# Shaping a minibinder for an ABM domain-containing protein

The target is an ABM domain-containing protein from Paenibacillaceae.

Target sequence: MFVIHANITIKPDRVEEFLVEAEGLVSASQAEAGCIRYTLMRDLHQPNFFTMVEEWKDEQAVQEHNQSAHFQKFVKDMKEFAGAPLDAKLFNATEVPRG

Starting minibinder, the first template: NDGNMTMDEHAQRILRLFQTNDPAAYPQMLRSLDFIKRKFQRFGDRNGAGVAQRMMELVESGLSPLDRIEFQILMMELLFMIPDPEREAELDRQ

Predicted structure:
């Protein structure tokens, strides 16, 4: 399983526009067969700072997401909205079972 | 003709070629990555050039399973750094 934390800084005056566009991205990404989790989280104290918390079944699922129309649109939108470069971290992880 | 393609078109080619998981595609991937790296260098974007360079190194070393994972994260970052075609054209004129 791959876990991605994509840290997203939005220009303060573009946050509402970003949130409108992010709804489509989140809904379409959650519909991908290889998607385990795709959740946009907002920092409690920094209203223009977000993290996309993503969980993917395998490498192929990540490749398909990166080529999807909804991700490609998000990339284009972010060139207008971003206040800082994307900061993405990848983890290869196994969920510890609950007994 | 690769010389007429935008940085974005080269990036999309890299995405498609990477998905094949076929070493026969590596020369073309390297040409597209080199084009992108040289454009970032021309525009003064050292971070973008560094990402493209690291991706070329991973291809040159054979894209082991761990390399493929790193390549995908770098690919995601690269896509966000590449200017759209209109901005690229503006930067080319400066």
């Amino acid at each position: 399983m791959f876990v991605i934390h994509a840290n997203i800084t939005i220009k303060p005056d573009r946050v509402e526009e970003f949130l409108v566009e992010a709804e489509g991205l989140v809904s379409a990404s959650q519909a991908e067969a290889g998607c385990i989790r795709y959740t946009l989280m907002r920092d409690l104290h920094q209203p223009n700072f977000f993290t996309m918390v993503e969980e993917w079944k395998d490498e192929q699922a990540v490749q398909e997401h990166n080529q999807s129309a909804h991700f490609q649109k998000f990339v284009k939108d972010m060139k207008e909205f971003a206040g800082a470069p994307l900061d993405a971290k990848l983890f290869n992880a196994t969920e510890v079972p609950r007994g | 003709n690769d010389g007429n393609m935008t940085m974005d078109e080269h990036a999309q080619r890299i995405l498609r070629l990477f998905q094949t998981n076929d070493p026969a595609a590596y020369p073309q991937m390297l040409r597209s990555l080199d084009f992108i790296k040289r454009k970032f260098q021309r525009f003064g974007d050292r971070n973008g050039a560094g990402v493209a360079q690291r991706m070329m190194e991973l291809v040159e070393s054979g894209l082991s399973p761990l390399d493929r994972i790193e390549f995908q994260i770098l690919m995601m970052e690269l896509l966000f750094m590449i200017p759209d075609p209109e901005r690229e054209a503006e930067l080319d004129r400066q």

All structures and binding outcomes here are computed predictions, not laboratory measurements.

## Helix 1 and the nonpolar face of helix 4

The first candidate changes L to F at position 15, in binder helix 1, and F to N at position 80, in helix 4. It ranks far lower, so the template stays. Originally, L15 rests against target Q67, and F80 sits among target F71, F74, V75, M78 and L86. The mutant cannot be placed reliably on the target. A polar amide plausibly suits that oily pocket poorly, but either mutation could be responsible.

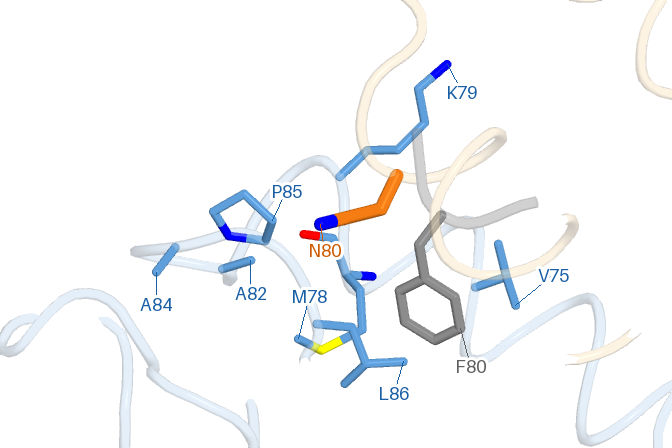
F to N at position 80, with the old side chain gray, the new one orange and target residues, including V75, M78 and L86, blue. Each close-up shows one of several predicted models, with close polar atoms joined by dashes; the text goes by what most predictions agree on, which may be fewer bonds.

Changing R to W at position 16 leaves the ranking about the same and is not kept. This helix 1 arginine has no consistent partner, and tryptophan only grazes target Q67, suggesting a peripheral position.

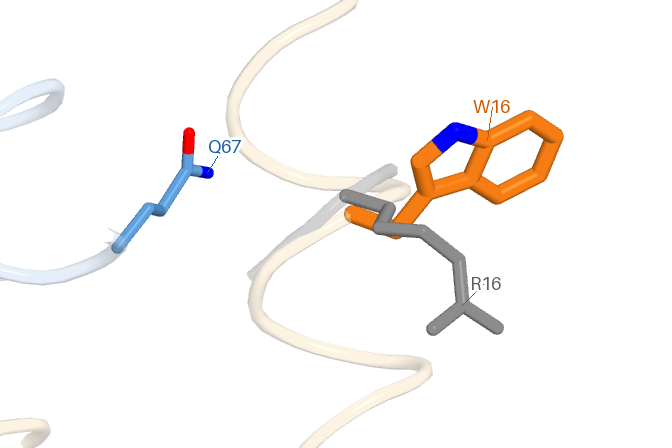
R to W at position 16, beside target Q67.

Next come F to L at position 18 and I to V at position 73. The predicted effect is strongly positive, and the pair becomes the template. On helix 1, L18 only brushes target Q63, where phenylalanine made fuller contact. On helix 4, V73 keeps target strand residues I4 and L90 and adds A88. Binder I69 now reaches target V62, while binder Q72 trades its hydrogen bond to the target Q63 backbone for one to the side chain and gains a backbone hydrogen bond with target N66. Smaller side chains may let the helices settle more snugly, though neither mutation is tested alone.

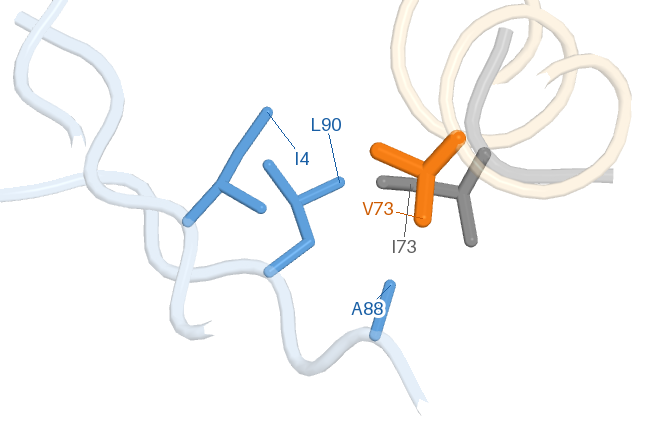
I to V at position 73, with target I4, A88 and L90.

With E to L at position 77, in helix 4, the design is less likely to bind, by the model, and glutamate stays. E77 lies near the like charge of target D87, but it also hydrogen-bonds to the backbone of target A88. Leucine touches target L86, D87 and A88, yet its side chain cannot make that bond. Binder V73 also loses target A88, and binder M76 loses target I4. These losses seem to outweigh any relief from repulsion.

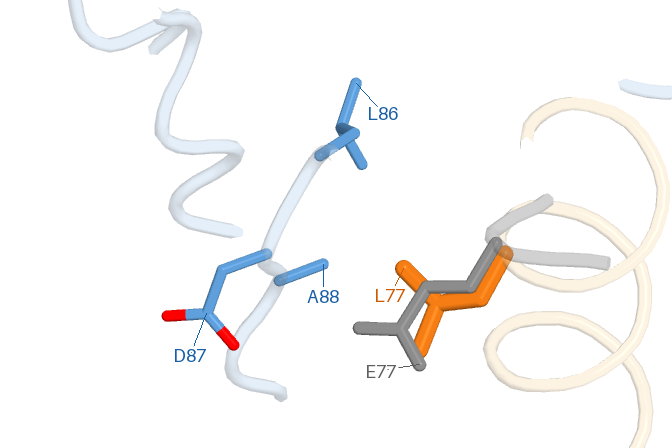
E to L at position 77, with target L86, D87 and A88.

## The polar helix from target E59 to Q67

Mutating L to Y at position 15 is strongly disfavored by the calculation. The template's leucine lies against target Q67, with a backbone hydrogen bond to it. Tyrosine touches target N66 and Q67 but lacks that bond, and helix 4 gives up contacts with target E59, Q63 and I4. The ring may shift how the whole binder sits, and leucine stays.

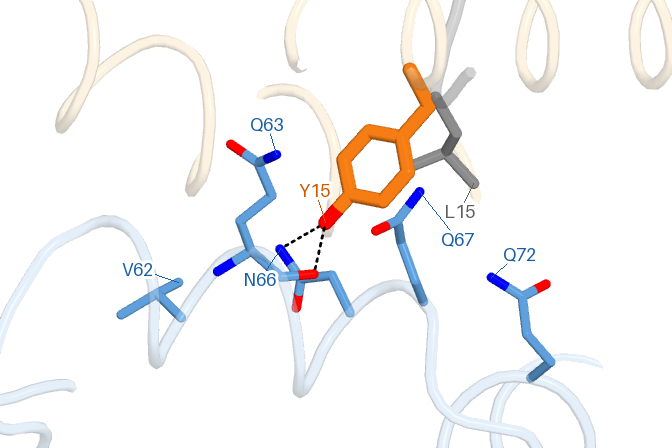
L to Y at position 15, with target Q63, N66 and Q67.

Q to N at position 72, in helix 4, ranks lower and is dropped. Binder Q72 hydrogen-bonds to target E59, Q63 and N66. Asparagine keeps the bond to E59 and a backbone bond with N66, but loses the side-chain bonds to Q63 and N66. It carries the same amide on a chain one carbon shorter, so reach probably matters.

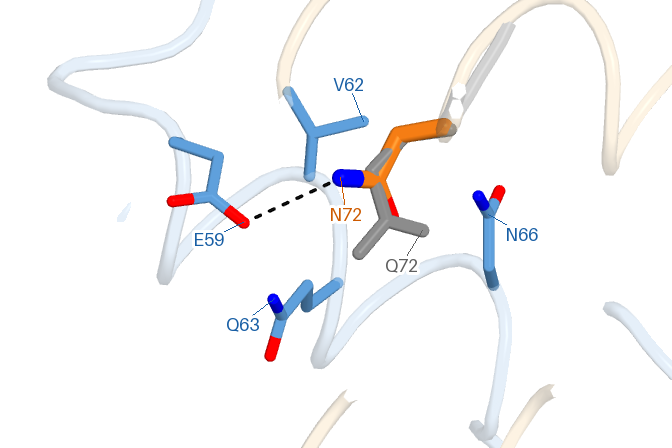
Q to N at position 72, with target E59, V62, Q63 and N66.

Combining L to Q at position 15 with Q to N at position 72 has a negative predicted effect, leaving the template unchanged. Q15 still touches target Q67 but without the backbone bond, and binder Q19 loses Q67 altogether. N72 again forms a sparser polar network. Because N72 alone already lowers the ranking, the contribution of Q15 is unclear.

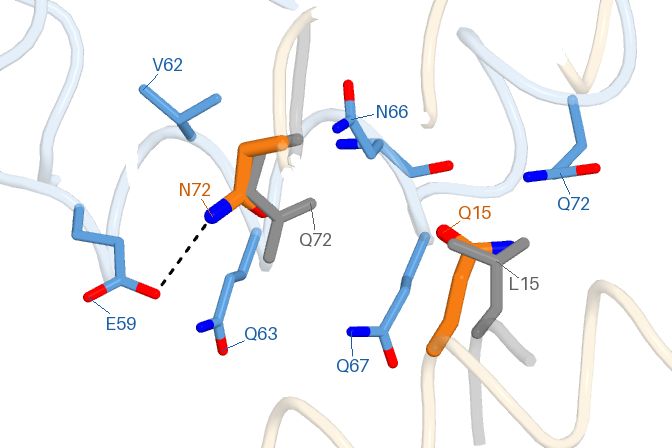
Q to N at position 72 and L to Q at position 15, with target E59, Q63, N66 and Q67.

## The pocket and its neighboring strands

F to W at position 80, near the end of helix 4, ranks higher and enters the template. Tryptophan keeps target F74, M78 and L86 and the backbone bond with target K79, while exchanging F71 and V75 for I8 and A82. Its broad ring plausibly suits this nonpolar pocket, although the exchange does not show that size itself is the advantage.

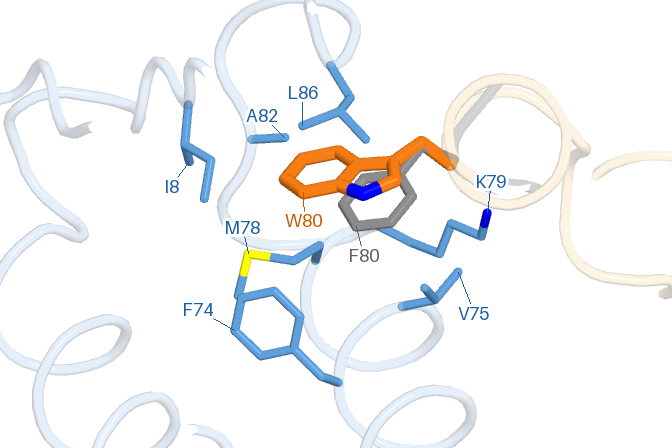
F to W at position 80, with target I8, F74, M78, A82 and L86.

A candidate with E to G at position 70 and V to F at position 73, both in helix 4, is expected to be a much weaker binder and is set aside. Glycine loses a glancing contact with target L90. Phenylalanine keeps target A88 and L90 but trades I4 for K89, and binder M76 loses target N66. The ring may be too bulky against the strands, and glycine may loosen the helix, but their effects cannot be separated.

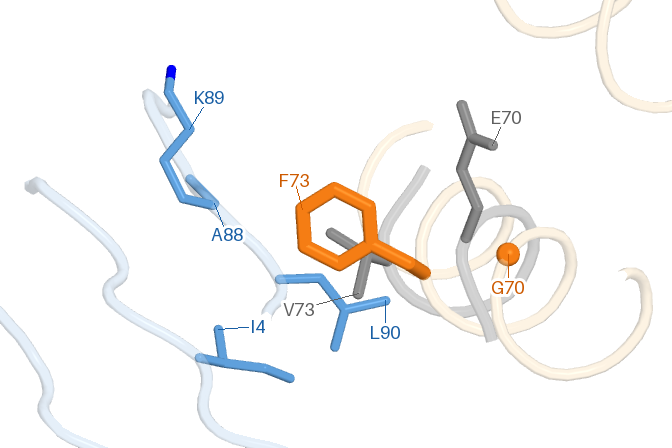
V to F at position 73 and E to G at position 70, with target I4, A88, K89 and L90.

## Around target E59 and Q63

The calculation disfavors Y in place of Q at position 19, in helix 1, so glutamine stays. Q19 leans on target Q63, and tyrosine extends that contact to Q67. Meanwhile, binder I69 loses target V62, and binder Q72 fits less closely against target E59. The added contact on helix 1 may come at the expense of helix 4.

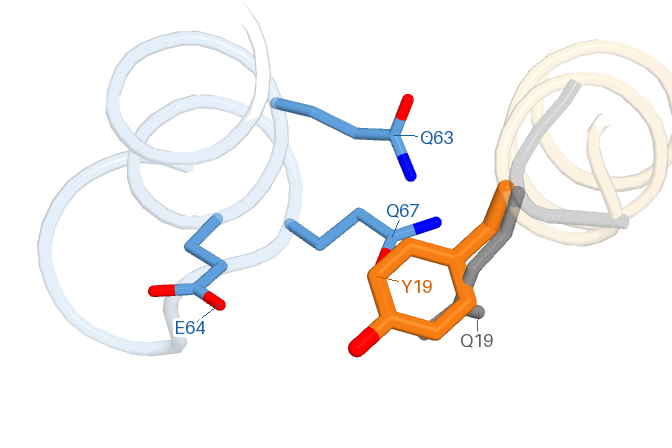
Q to Y at position 19, with target Q63, E64 and Q67.

R to Y at position 68, in helix 4, together with D to W at position 84, in the following loop, ranks far lower. Tyrosine still touches target E59 and hydrogen-bonds to target Q63, but it cannot form arginine's salt bridge to E59. Binder Q72 loses E59 too. W84 reaches target K79 and E80, where aspartate had no lasting contact. The missing charge pair is a reasonable suspect, and neither mutation is kept.

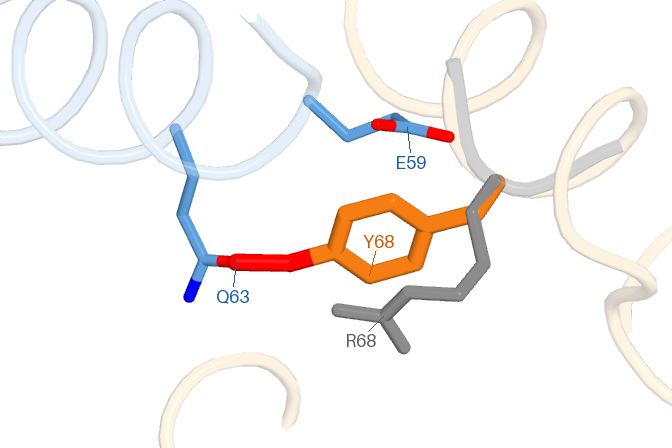
R to Y at position 68, with target E59 and Q63.

For Q to F at position 19 plus I to V at position 82, the predicted effect is negative, and the template holds. Loop residue 82 keeps its backbone bond with target K79. F19, like tyrosine, spans target Q63 and Q67 while helix 4 loses contacts, here binder I69 with target V62 and binder V73 with target I4. The resemblance points toward the ring without isolating it.

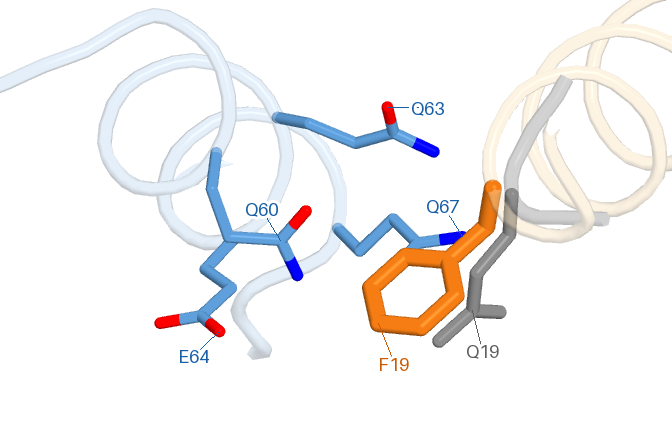
Q to F at position 19, with target Q60, Q63, E64 and Q67.

Pairing R to Y at position 68 with I to V at position 69 makes binding much less likely, by the model, and both are discarded. The salt bridge to target E59 disappears again, as does binder Q72's hold on that residue. The shorter V69 retains target F2, E59 and L90 but misses V62. Both Y68 candidates suggest that E59 prefers a positive partner, though each carries a second mutation.

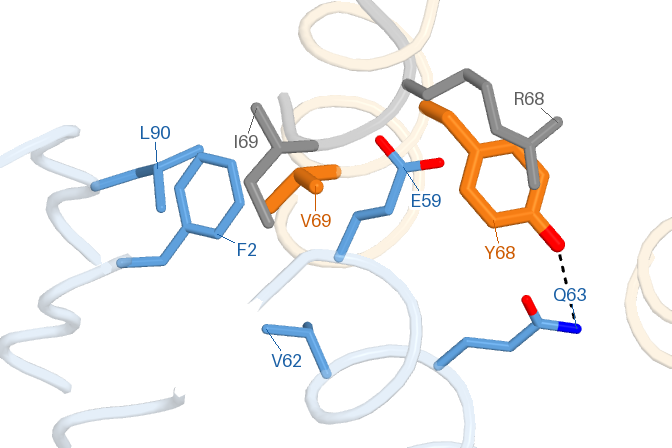
I to V at position 69 and R to Y at position 68, with target F2, E59, V62, Q63 and L90.

## Binder positions 80, 73 and 15

W to I at position 80 ranks about level with the template, which keeps tryptophan. Isoleucine touches target V75, M78 and L86, giving up I8, F74, A82 and the backbone bond with K79. Binder L79 regains target V75, which may help compensate.

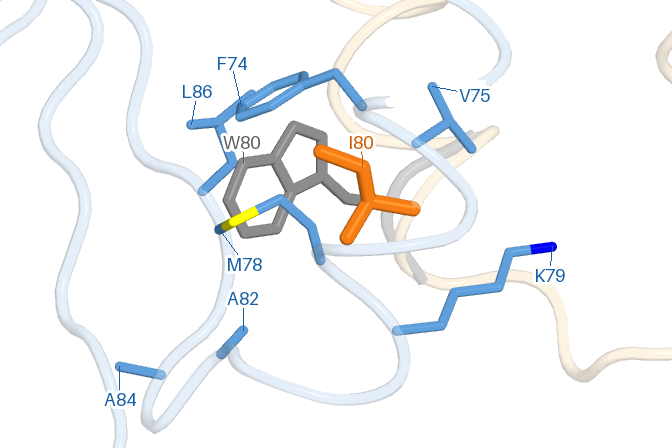
W to I at position 80, with target V75, M78 and L86.

Changing V to I at position 73 and W to D at position 80 has a strongly negative predicted effect and is not carried forward. The template's V73 meets the target strands and its W80 occupies the pocket, but this candidate yields no dependable bound structure. Since I73 is compatible with binding in the starting model, the likelier cause is aspartate's charge among nonpolar residues.

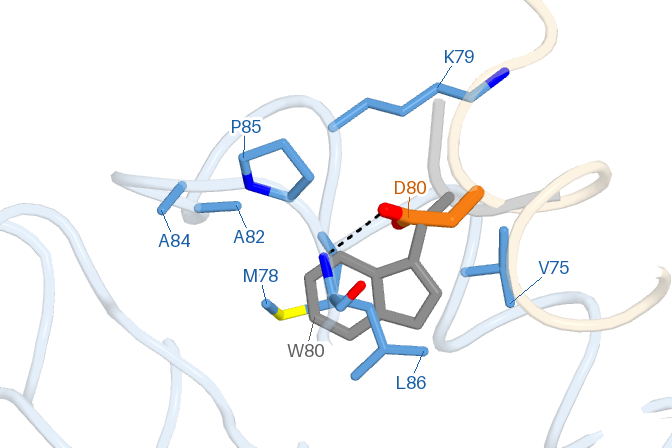
W to D at position 80, with target V75, M78, A82 and L86.

L to A at position 15 ranks far lower, so leucine remains. Alanine preserves the backbone bond with target Q67 and sits against that residue, so local contacts do not explain the drop. Farther away, binder R68 loses its hydrogen bond to target Q63 and binder I69 loses target V62, hinting that leucine helps position the helices.

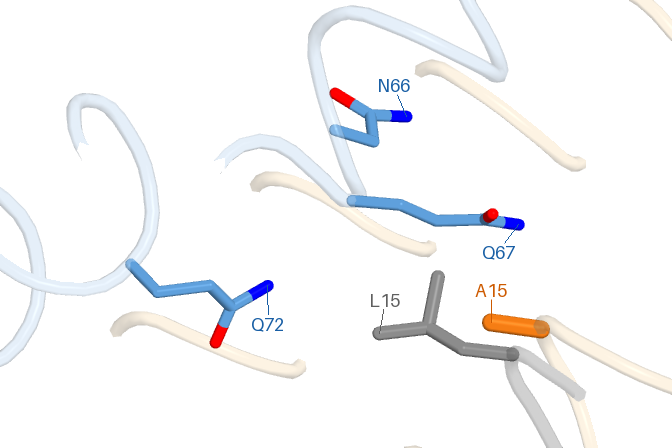
L to A at position 15, with target N66, Q67 and Q72.

## The loop after helix 1 and the length of helix 4

N to R at position 21, with I to M at position 69, is favored by the calculation and becomes the template. Loop residue N21 has no regular partner, whereas arginine forms a salt bridge with target E59 and a hydrogen bond to target Q60. M69 keeps isoleucine's contacts with target F2, E59, V62 and L90 and adds I4. Both the complementary charge and the longer, flexible nonpolar chain could contribute.

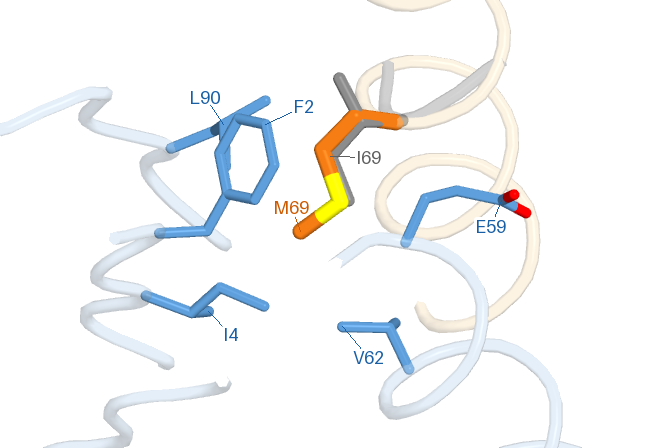
I to M at position 69, with target F2, I4, E59, V62 and L90.

The predicted effect of M to Q at position 76 is roughly neutral, and methionine stays. M76 touches target I4, N66 and F71. Glutamine, similar in length, loses I4 but adds a hydrogen bond to N66, apparently an even trade where polar and nonpolar surfaces meet.

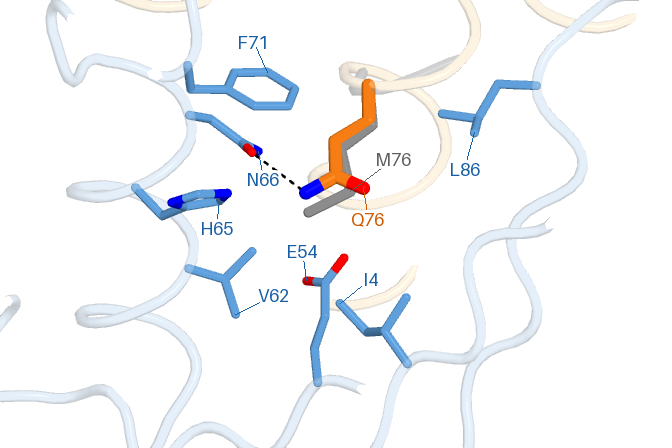
M to Q at position 76, with target I4, N66 and F71.

W to V at position 80 makes little difference to the ranking, and the template is retained. Valine contacts target V75, M78 and L86, while binder L79 picks up V75 as well. Tryptophan's wider contacts go, including its hydrogen bond to the backbone of target A84 in this template. The pocket seems to accept several nonpolar shapes, and the contacts do not explain why tryptophan outranks phenylalanine yet ties with smaller residues.

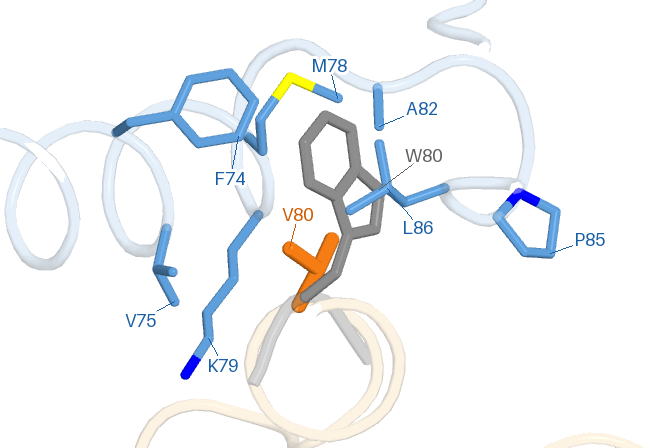
W to V at position 80, with target V75, M78, P85 and L86.

## The whole interface

The best design overall has this sequence: NDGNMTMDEHAQRILRLLQTRDPAAYPQMLRSLDFIKRKFQRFGDRNGAGVAQRMMELVESGLSPLDRMEFQVLMMELLWMIPDPEREAELDRQ

It carries L18, R21, M69, V73 and W80, ranks far above the start and has a confidently predicted interface.

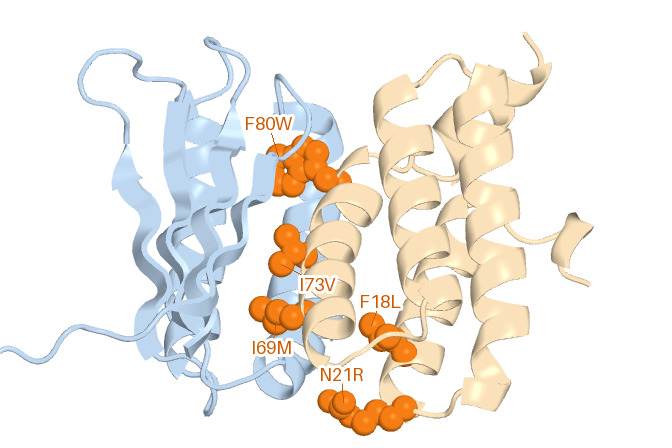
The final complex, with the target pale blue, the binder pale orange and side chains that differ from the start as orange spheres.

The predictions favor a binder that lays a nonpolar face of helix 4 against the target's strands and adjoining pocket. Position 80 wants a hydrophobic side chain, with tryptophan, isoleucine and valine ranking similarly. A compact V73 is favored together with L18, and M69 together with R21. Position 76 accepts methionine or glutamine.

Along the target's polar helix, the model favors binder arginines at 68 and 21 near target E59, glutamine's reach at binder position 72, and leucine at 15. It also prefers glutamate to leucine at 77, despite the nearby negative charge.

The calculations argue against tyrosine or alanine at 15, an aromatic ring at 19 and a shortened amide at 72. On the less direct evidence of paired mutations, they also disfavor asparagine or aspartate at 80, tyrosine at 68, and phenylalanine at 73 alongside glycine at 70. A mutation that adds local contacts can still rank lower, so check what the rest of helix 4 gives up.